Mutating a minibinder against a Parabacteroides HEPN domain protein

The target is an Apea-like HEPN domain-containing protein from Parabacteroides.

Target sequence: MYKSEDGYIRYFYRIIGQWESMETTFKSYVRVGEWFINNKKIELSRIPEEHRIGDEEVDIMFLEKAVYNSSLIYLFSQFEYYINNLRIEIEKLYAKPYEKKDCRDIIKGELGNIYRISKVSTDSSKLLKTKWHKISLYKRIRNKFVHSNGLTNEIDLVNEVLEQLENEIKIIRSNDEYFEFLLSKDFLFKIVDDMRIFLNELMKLVYENKK

Starting binder sequence: DDDDDDDDEDDDERFELPGLMNKLMEIFVALAEKAAKGNPNDEKKVETVFIAIVVLVMAYAERYDD

Predicted complex (target, then binder):
Amino acid sequence: MYKSEDGYIRYFYRIIGQWESMETTFKSYVRVGEWFINNKKIELSRIPEEHRIGDEEVDIMFLEKAVYNSSLIYLFSQFEYYINNLRIEIEKLYAKPYEKKDCRDIIKGELGNIYRISKVSTDSSKLLKTKWHKISLYKRIRNKFVHSNGLTNEIDLVNEVLEQLENEIKIIRSNDEYFEFLLSKDFLFKIVDDMRIFLNELMKLVYENKK
Amino acid sequence: DDDDDDDDEDDDERFELPGLMNKLMEIFVALAEKAAKGNPNDEKKVETVFIAIVVLVMAYAERYDD
């Protein structure tokens, strides 16, 4: 009966449903991408070494990295899109259109706009704060894949990832100066789950704070 | 939109790219399911769509990176 705990689901039904559809498609893409790469590896293993032309193993390695790299970058493009859509719906909920302010970091910018409208921030609950901290760290990892092919010499980043994400992502030493983040299906699925939990908690708090 | 309605001009471009990415991912999954049934022509199509997704995702990241 209490409207506050279920009302946000009804009010934000379109956004919630669209995210769930995207999440289903994303998880299928990662699973199928993994299957596709494994099939390529099996096909290569059936070719005697004396008949191999040379670059096939390297090509498969690049393809495998491309599956996981594109998946991570795609997730953040979707997160940005859904936060923007959520800000628009919050303007409607509060009957308070808000002129978008320029911000290079789209996610932080839209969260700031949501705060100015609704007074809900990433500090508004323990769950929201915890998930935001993780998502922020995931974004720093994602930025290395956009700019640096998954490599970093930022020791502070490596140490924070080892401290906060030790059992979720592997880091290997690439050389004397650089570390490499190794993406996996399970890590990507954890990220999308954390994003969903963050978005749902944000929608709940914004809806409850309207009263 | 012919009139350049200013309420969602920049947002339309952002919506279009993520939507296209999601559509391509749906196509990739459908093609891969067909290729799993042993049709080698479908495997080439899977690889082509996959490359398109990677290119689009990287172009999006470079354009909208912070």

All structures here are computed, and every effect on binding is a prediction that no experiment has checked.

The first variant changes binder Asp65 to Leu, in the C-terminal loop, and the modelled interface improves. The aspartate lies against target Val146, with a salt bridge to Arg142 and a hydrogen bond to His147. Leucine gives up those polar bonds and rests on Arg142 and Val146, while the binder's neighbouring Asp66 picks up target Arg104 and His147, and binder Phe15 reaches target Glu80. A nonpolar side chain probably suits the Val146 surface better. This variant becomes the incumbent.

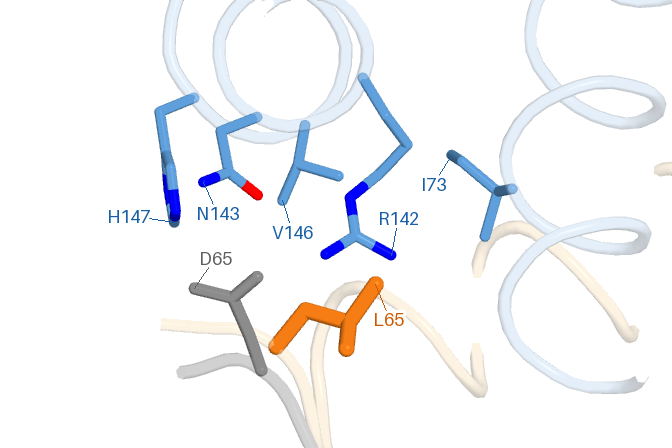
Binder Asp65 to Leu is shown with the old side chain in gray, the new one in orange, and target residues including Arg142, Val146 and His147 in blue. Each close-up shows one of several predicted models, with close polar atoms joined by dashes; only those that persist from model to model count as bonds in the text.

Mutating binder Glu43 to Lys, in helix 3, leaves the modelled interface about the same. The glutamate sits near the target's own Glu43, and lysine removes that like-charge pairing without finding a steady partner. Binder Asp66 also loses its salt bridge to target Arg104, which may offset any relief. The incumbent stays.

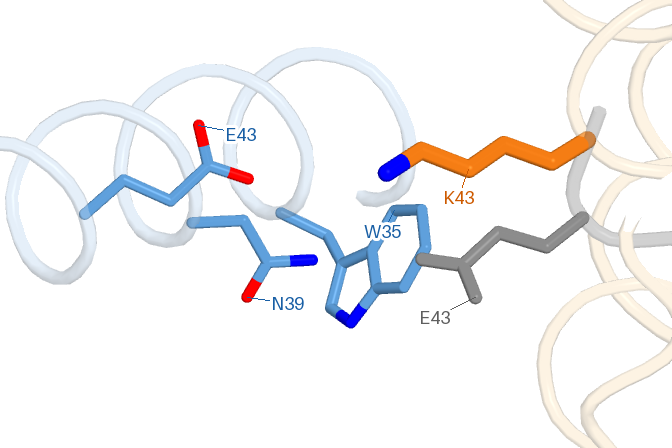
Binder Glu43 to Lys is shown beside target Trp35, Asn39 and Glu43.

The next variant combines Pro18 to Leu, Glu26 to Lys and Ala36 to Met in binder helix 2 with Glu43 to Lys, and the modelled interface improves. Leu18 keeps the proline's contact with target Ser77 and trades a backbone hydrogen bond to Gln78 for packing against Tyr81. Met36 reaches target Trp35, where alanine had no lasting contact, and Lys43 leans on the same ring. Lys26 only grazes target Ser21 and Thr25. Covering the aromatic rings is a plausible source of the gain, though no single mutation can claim it. All four are carried forward.

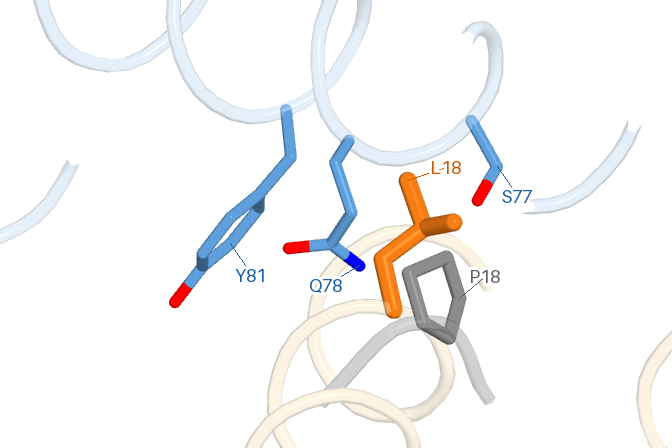
Binder Pro18 to Leu appears with target Ser77, Gln78 and Tyr81.

With Asp8 to Glu in the binder's N-terminal loop and Val46 to Ala in helix 3, the modelled interface is essentially unchanged. Glu8 escapes the aspartate's proximity to target Asp102, but Ala46 scarcely reaches target Phe36, against which valine sits well. The effects may cancel, or both may be small. Neither mutation is kept.

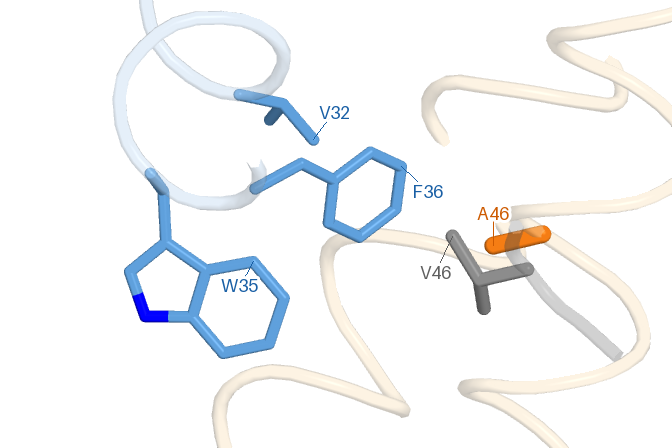
Binder Val46 to Ala is drawn against target Val32, Trp35 and Phe36.

Arg14 to Leu, in binder helix 2, makes no appreciable difference to the modelled interface. Arginine forms a salt bridge with target Glu80, hydrogen-bonds to the backbone of Arg104 and lies against Ile106. Leucine retains only the Ile106 contact, which suggests that those polar bonds bring little net benefit. The incumbent keeps Arg14.

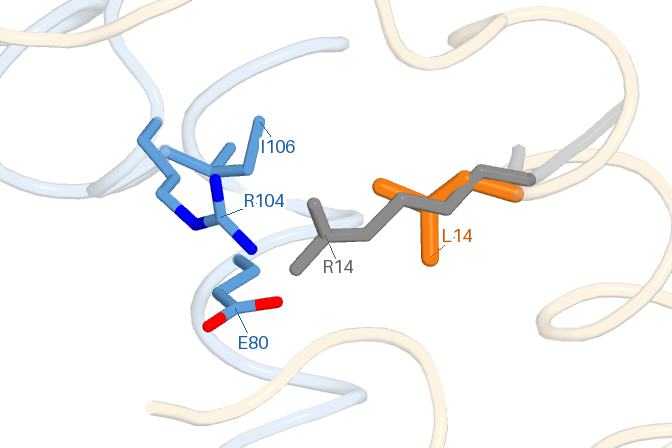
Target Glu80, Arg104 and Ile106 accompany binder Arg14 to Leu.

When the mutation is Val57 to Thr, in binder helix 3, the modelled interface deteriorates. Threonine has nearly the shape of valine and meets the same target residues, Ser70, Ile73 and Tyr74. It replaces a methyl with a hydroxyl, however, and the likely cost is taking that polar group out of water without a good partner. Neighbouring binder Met58 also loses touch with target Asn69 and Ser70. Valine stays.

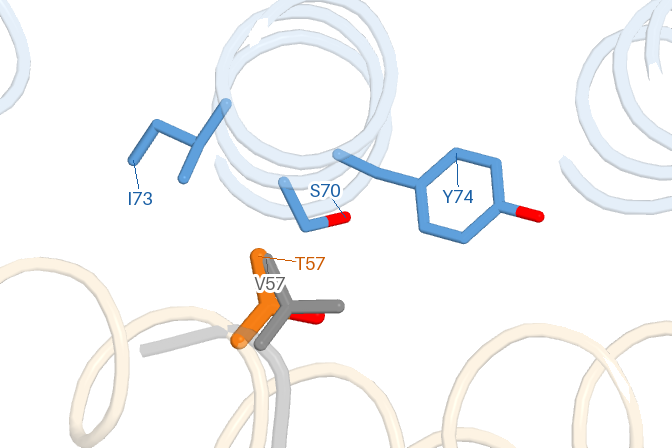
Binder Val57 to Thr is shown with target Ser70, Ile73 and Tyr74.

Pairing Val54 to Lys in binder helix 3 with Leu65 to Asn in the C-terminal loop makes the modelled interface deteriorate. Val54 lightly brushes target Tyr29, Ala66 and Ser70, whereas lysine settles against Ala66 with no salt bridge for its charge. Asn65 only skims target Arg142 and Val146, where leucine is well seated. Both mutations put polar groups in place of hydrocarbon, and either could be responsible. Both are dropped.

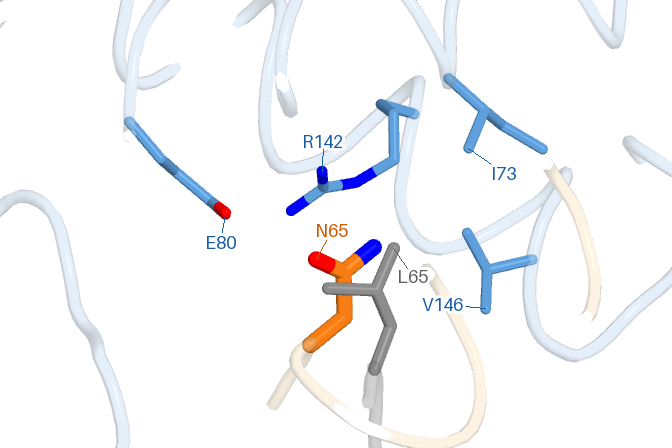
Binder Leu65 to Asn appears among target Ile73, Glu80, Arg142 and Val146.

With binder Val57 to Ala, the modelled interface deteriorates. Alanine still touches target Ser70 and Ile73 but falls short of Tyr74, and binder Met25 and Val29 both lose target Thr25. Since alanine is nonpolar, the position seems to need enough bulk as well as suitable chemistry. The incumbent stands.

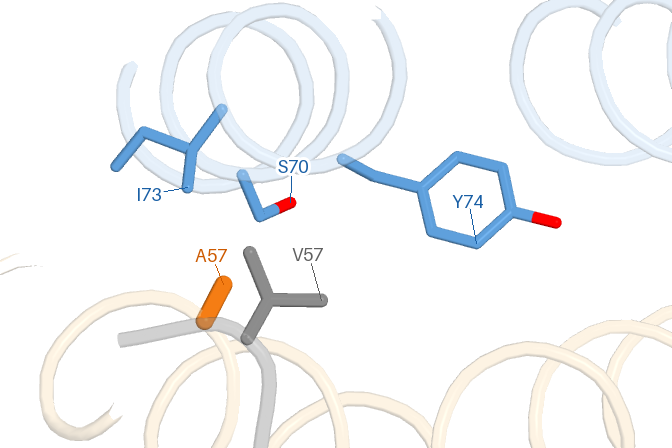
Binder Val57 to Ala is drawn beside target Ser70, Ile73 and Tyr74.

At the same binder position, Val57 to Tyr causes the modelled interface to deteriorate too. The ring keeps target Tyr74 but loses Ser70 and Ile73, and binder Met21 no longer meets Tyr74. Salt bridges gained elsewhere, to target Lys40 and Lys100, do not compensate. Taken with threonine and alanine, this points to a snug nonpolar site of about valine's size, and Val57 is retained.

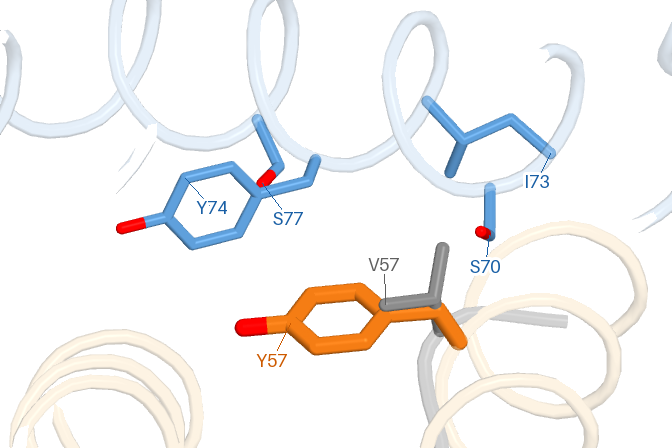
Target Ser70, Ile73, Tyr74 and Ser77 are shown with binder Val57 to Tyr.

Another variant makes Asp8 to Lys, Gly19 to Ala, Lys26 to Tyr and Tyr60 to His in the binder, and the modelled interface deteriorates sharply. Lys8 in the loop and Ala19 in helix 2 have no stable target partners, and position 26 remains marginal. The clearest local loss is in helix 3, where Tyr60 lies on target Ser77 and hydrogen-bonds to Glu80, while the shorter histidine hardly reaches Ser77. That makes His60 a suspect, although it is not tested alone. None of the four is kept.

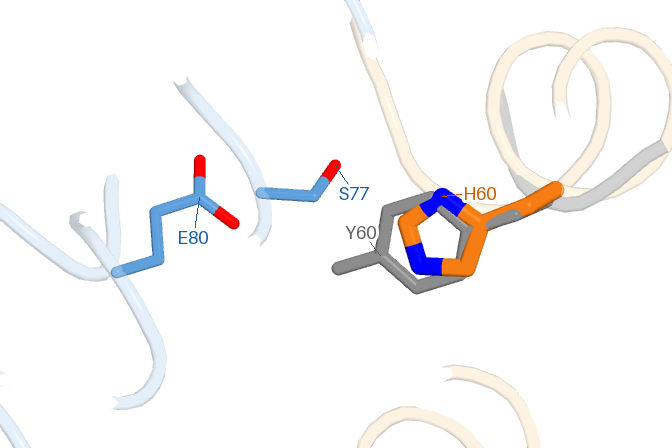
Binder Tyr60 to His is seen with target Ser77 and Glu80.

Phe50 to Leu in helix 3 comes together with Asp66 to His at the binder's C terminus, and the modelled interface improves. Phenylalanine contacts target Tyr29, Phe36 and Val67, and leucine sits among Tyr29, Leu63 and Val67. Binder Phe28 and Val29 gain target Gly33 and Val32 respectively, and binder Glu47 regains a salt bridge to target Lys40, so the smaller side chain may let the helices settle closer. His66 hydrogen-bonds to target Arg104, replacing the aspartate's salt bridge there and its backbone bond to His147. The contributions cannot be separated, and both mutations enter the incumbent.

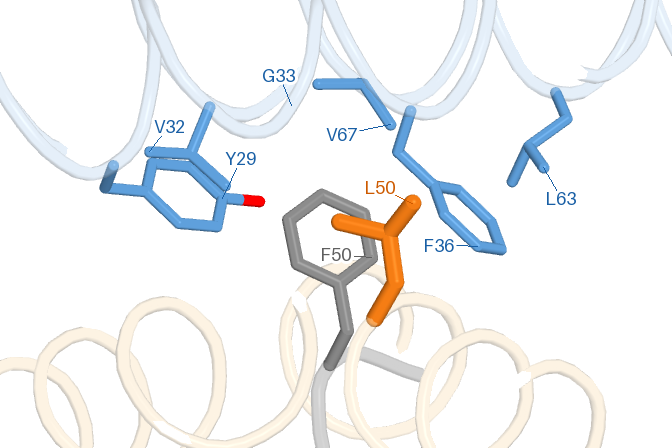
Binder Phe50 to Leu is shown among target residues including Tyr29, Phe36, Leu63 and Val67.

After Phe15 to Pro and Met25 to Gln, both in binder helix 2, the modelled interface improves. Proline keeps the phenylalanine's contact with target Tyr81 but loses Asn84, and glutamine lies against target Tyr29 and Tyr74 just as methionine does. The contacts do not explain the gain, though proline is generally well tolerated near the start of a helix, where this one sits. Both mutations are carried forward.

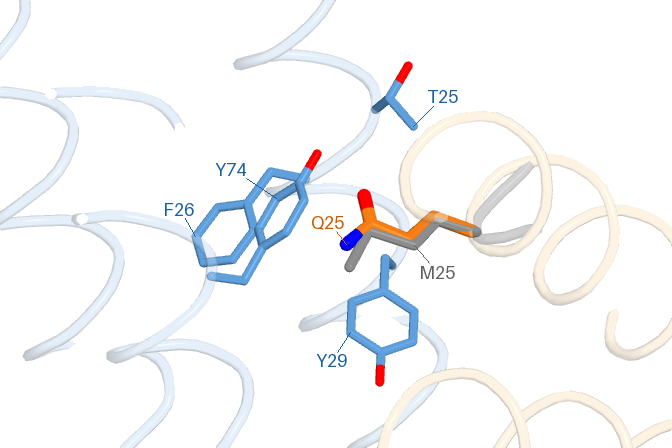
Binder Met25 to Gln appears with target Thr25, Phe26, Tyr29 and Tyr74.

Combining binder Pro15 to Met, Leu18 to Asn, Gln25 to Pro and Val46 to Met makes the modelled interface deteriorate severely. Met15 leaves target Tyr81 for Glu80, Asn84 and Ile106, and Met46 adds target Trp35 to Phe36. Asn18 makes hydrogen bonds with target Ser77, Gln78 and Glu80 but lacks leucine's contact with Tyr74. Pro25 still meets target Tyr29 and Tyr74, yet a proline in mid-helix cannot donate the usual backbone hydrogen bond. Helix strain and the burial of a polar Asn18 are plausible costs that the new contacts fail to repay. The variant is set aside.

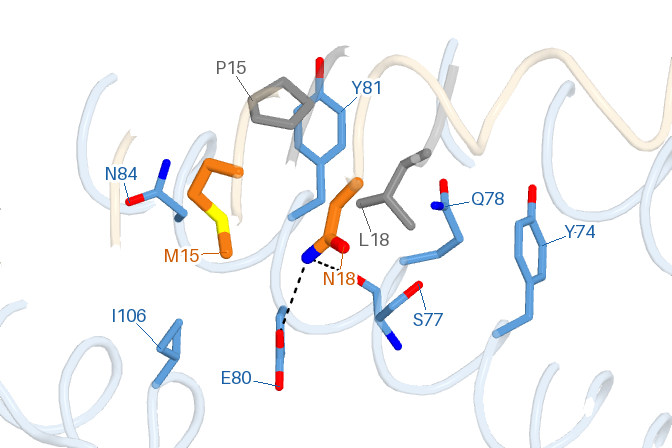
Binder Leu18 to Asn and Pro15 to Met are drawn with target residues including Ser77, Glu80, Tyr81 and Ile106.

On changing Val29 to Ile in binder helix 2, the modelled interface holds level. Both side chains rest on target Ser28 and Tyr29, and isoleucine loses Val32 despite its extra carbon. The position appears to tolerate a little more bulk without profiting from it, and valine remains.

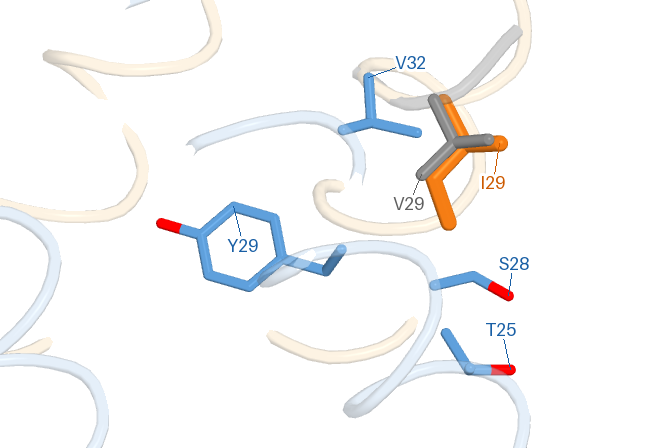
Binder Val29 to Ile is shown near target Thr25, Ser28, Tyr29 and Val32.

With Leu18 to Met and Gln25 to Glu in binder helix 2, plus Lys43 to Trp and Ala61 to Gly in helix 3, the modelled interface deteriorates greatly. Met18 keeps target Ser77, Gln78 and Tyr81 but loses Tyr74, and Glu25 brings a charge against target Tyr29 and Tyr74. Lys43 by now forms a salt bridge with target Glu43, which tryptophan exchanges for a glancing contact with Phe36. Gly61, like alanine, only brushes target Ile73, but it may loosen the helix. Any of these could contribute, and the incumbent is kept.

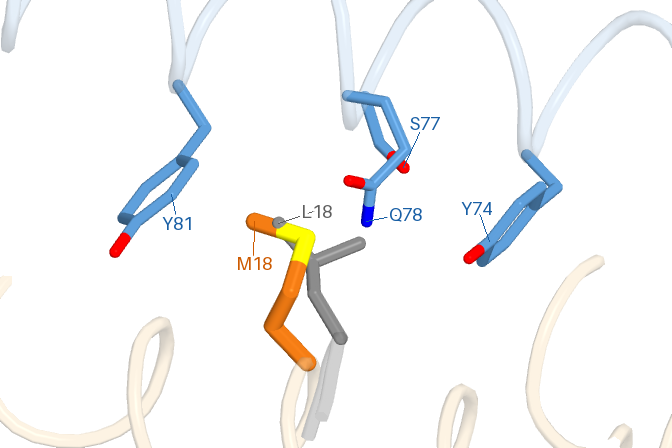
Binder Leu18 to Met appears beside target Tyr74, Ser77, Gln78 and Tyr81.

The best design overall is the incumbent formed when Phe15 to Pro and Met25 to Gln join Pro18 to Leu, Glu26 to Lys, Ala36 to Met, Glu43 to Lys, Phe50 to Leu, Asp65 to Leu and Asp66 to His. Its modelled interface is greatly improved over the start and is predicted with confidence.

Final binder sequence: DDDDDDDDEDDDERPELLGLMNKLQKIFVALAEKAMKGNPNDKKKVETVLIAIVVLVMAYAERYLH

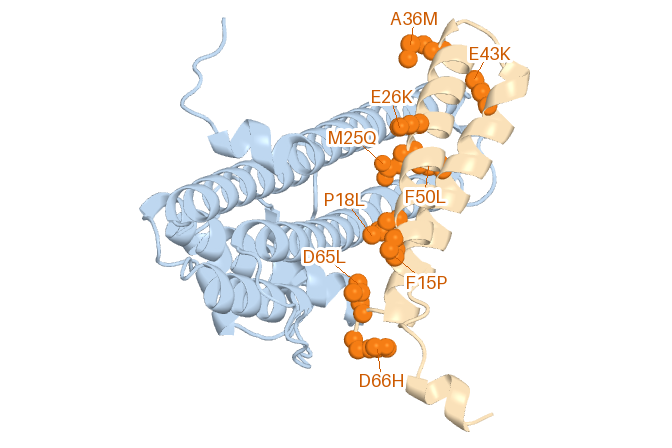
The whole final complex is shown with the target in pale blue, the binder in pale orange, and side chains that differ from the start as orange spheres.

For this target, the predictions favor two binder helices presenting a largely nonpolar face to a surface rich in aromatic rings. In helix 2, that means leucine at 18 spanning target Tyr74 to Tyr81, Met21 on target Tyr74, and an uncharged residue such as glutamine at 25 against target Tyr29 and Tyr74. Binder Phe28 and Val29 cover target Tyr29 and Val32, while Pro15 and Met36 extend the face to target Tyr81 and Trp35. In helix 3, the favored set has leucine at 50 among target Tyr29, Phe36, Leu63 and Val67, valines at 54 and 57, and tyrosine at 60 on target Ser77. Binder Lys43 and Glu47 complement the charges of target Glu43 and Lys40.

The firmest preferences, because single mutations isolate them, are valine at 57 and leucine over aspartate at 65, beside target Val146. The predictions argue against a smaller, polar or much larger residue at 57. Less certainly, since these changes come in groups, they disfavor polar replacements at 18 and 54, a charge at 25, histidine at 60, and new prolines or glycines within the body of the helices. They favor close nonpolar fit more consistently than extra hydrogen bonds or salt bridges.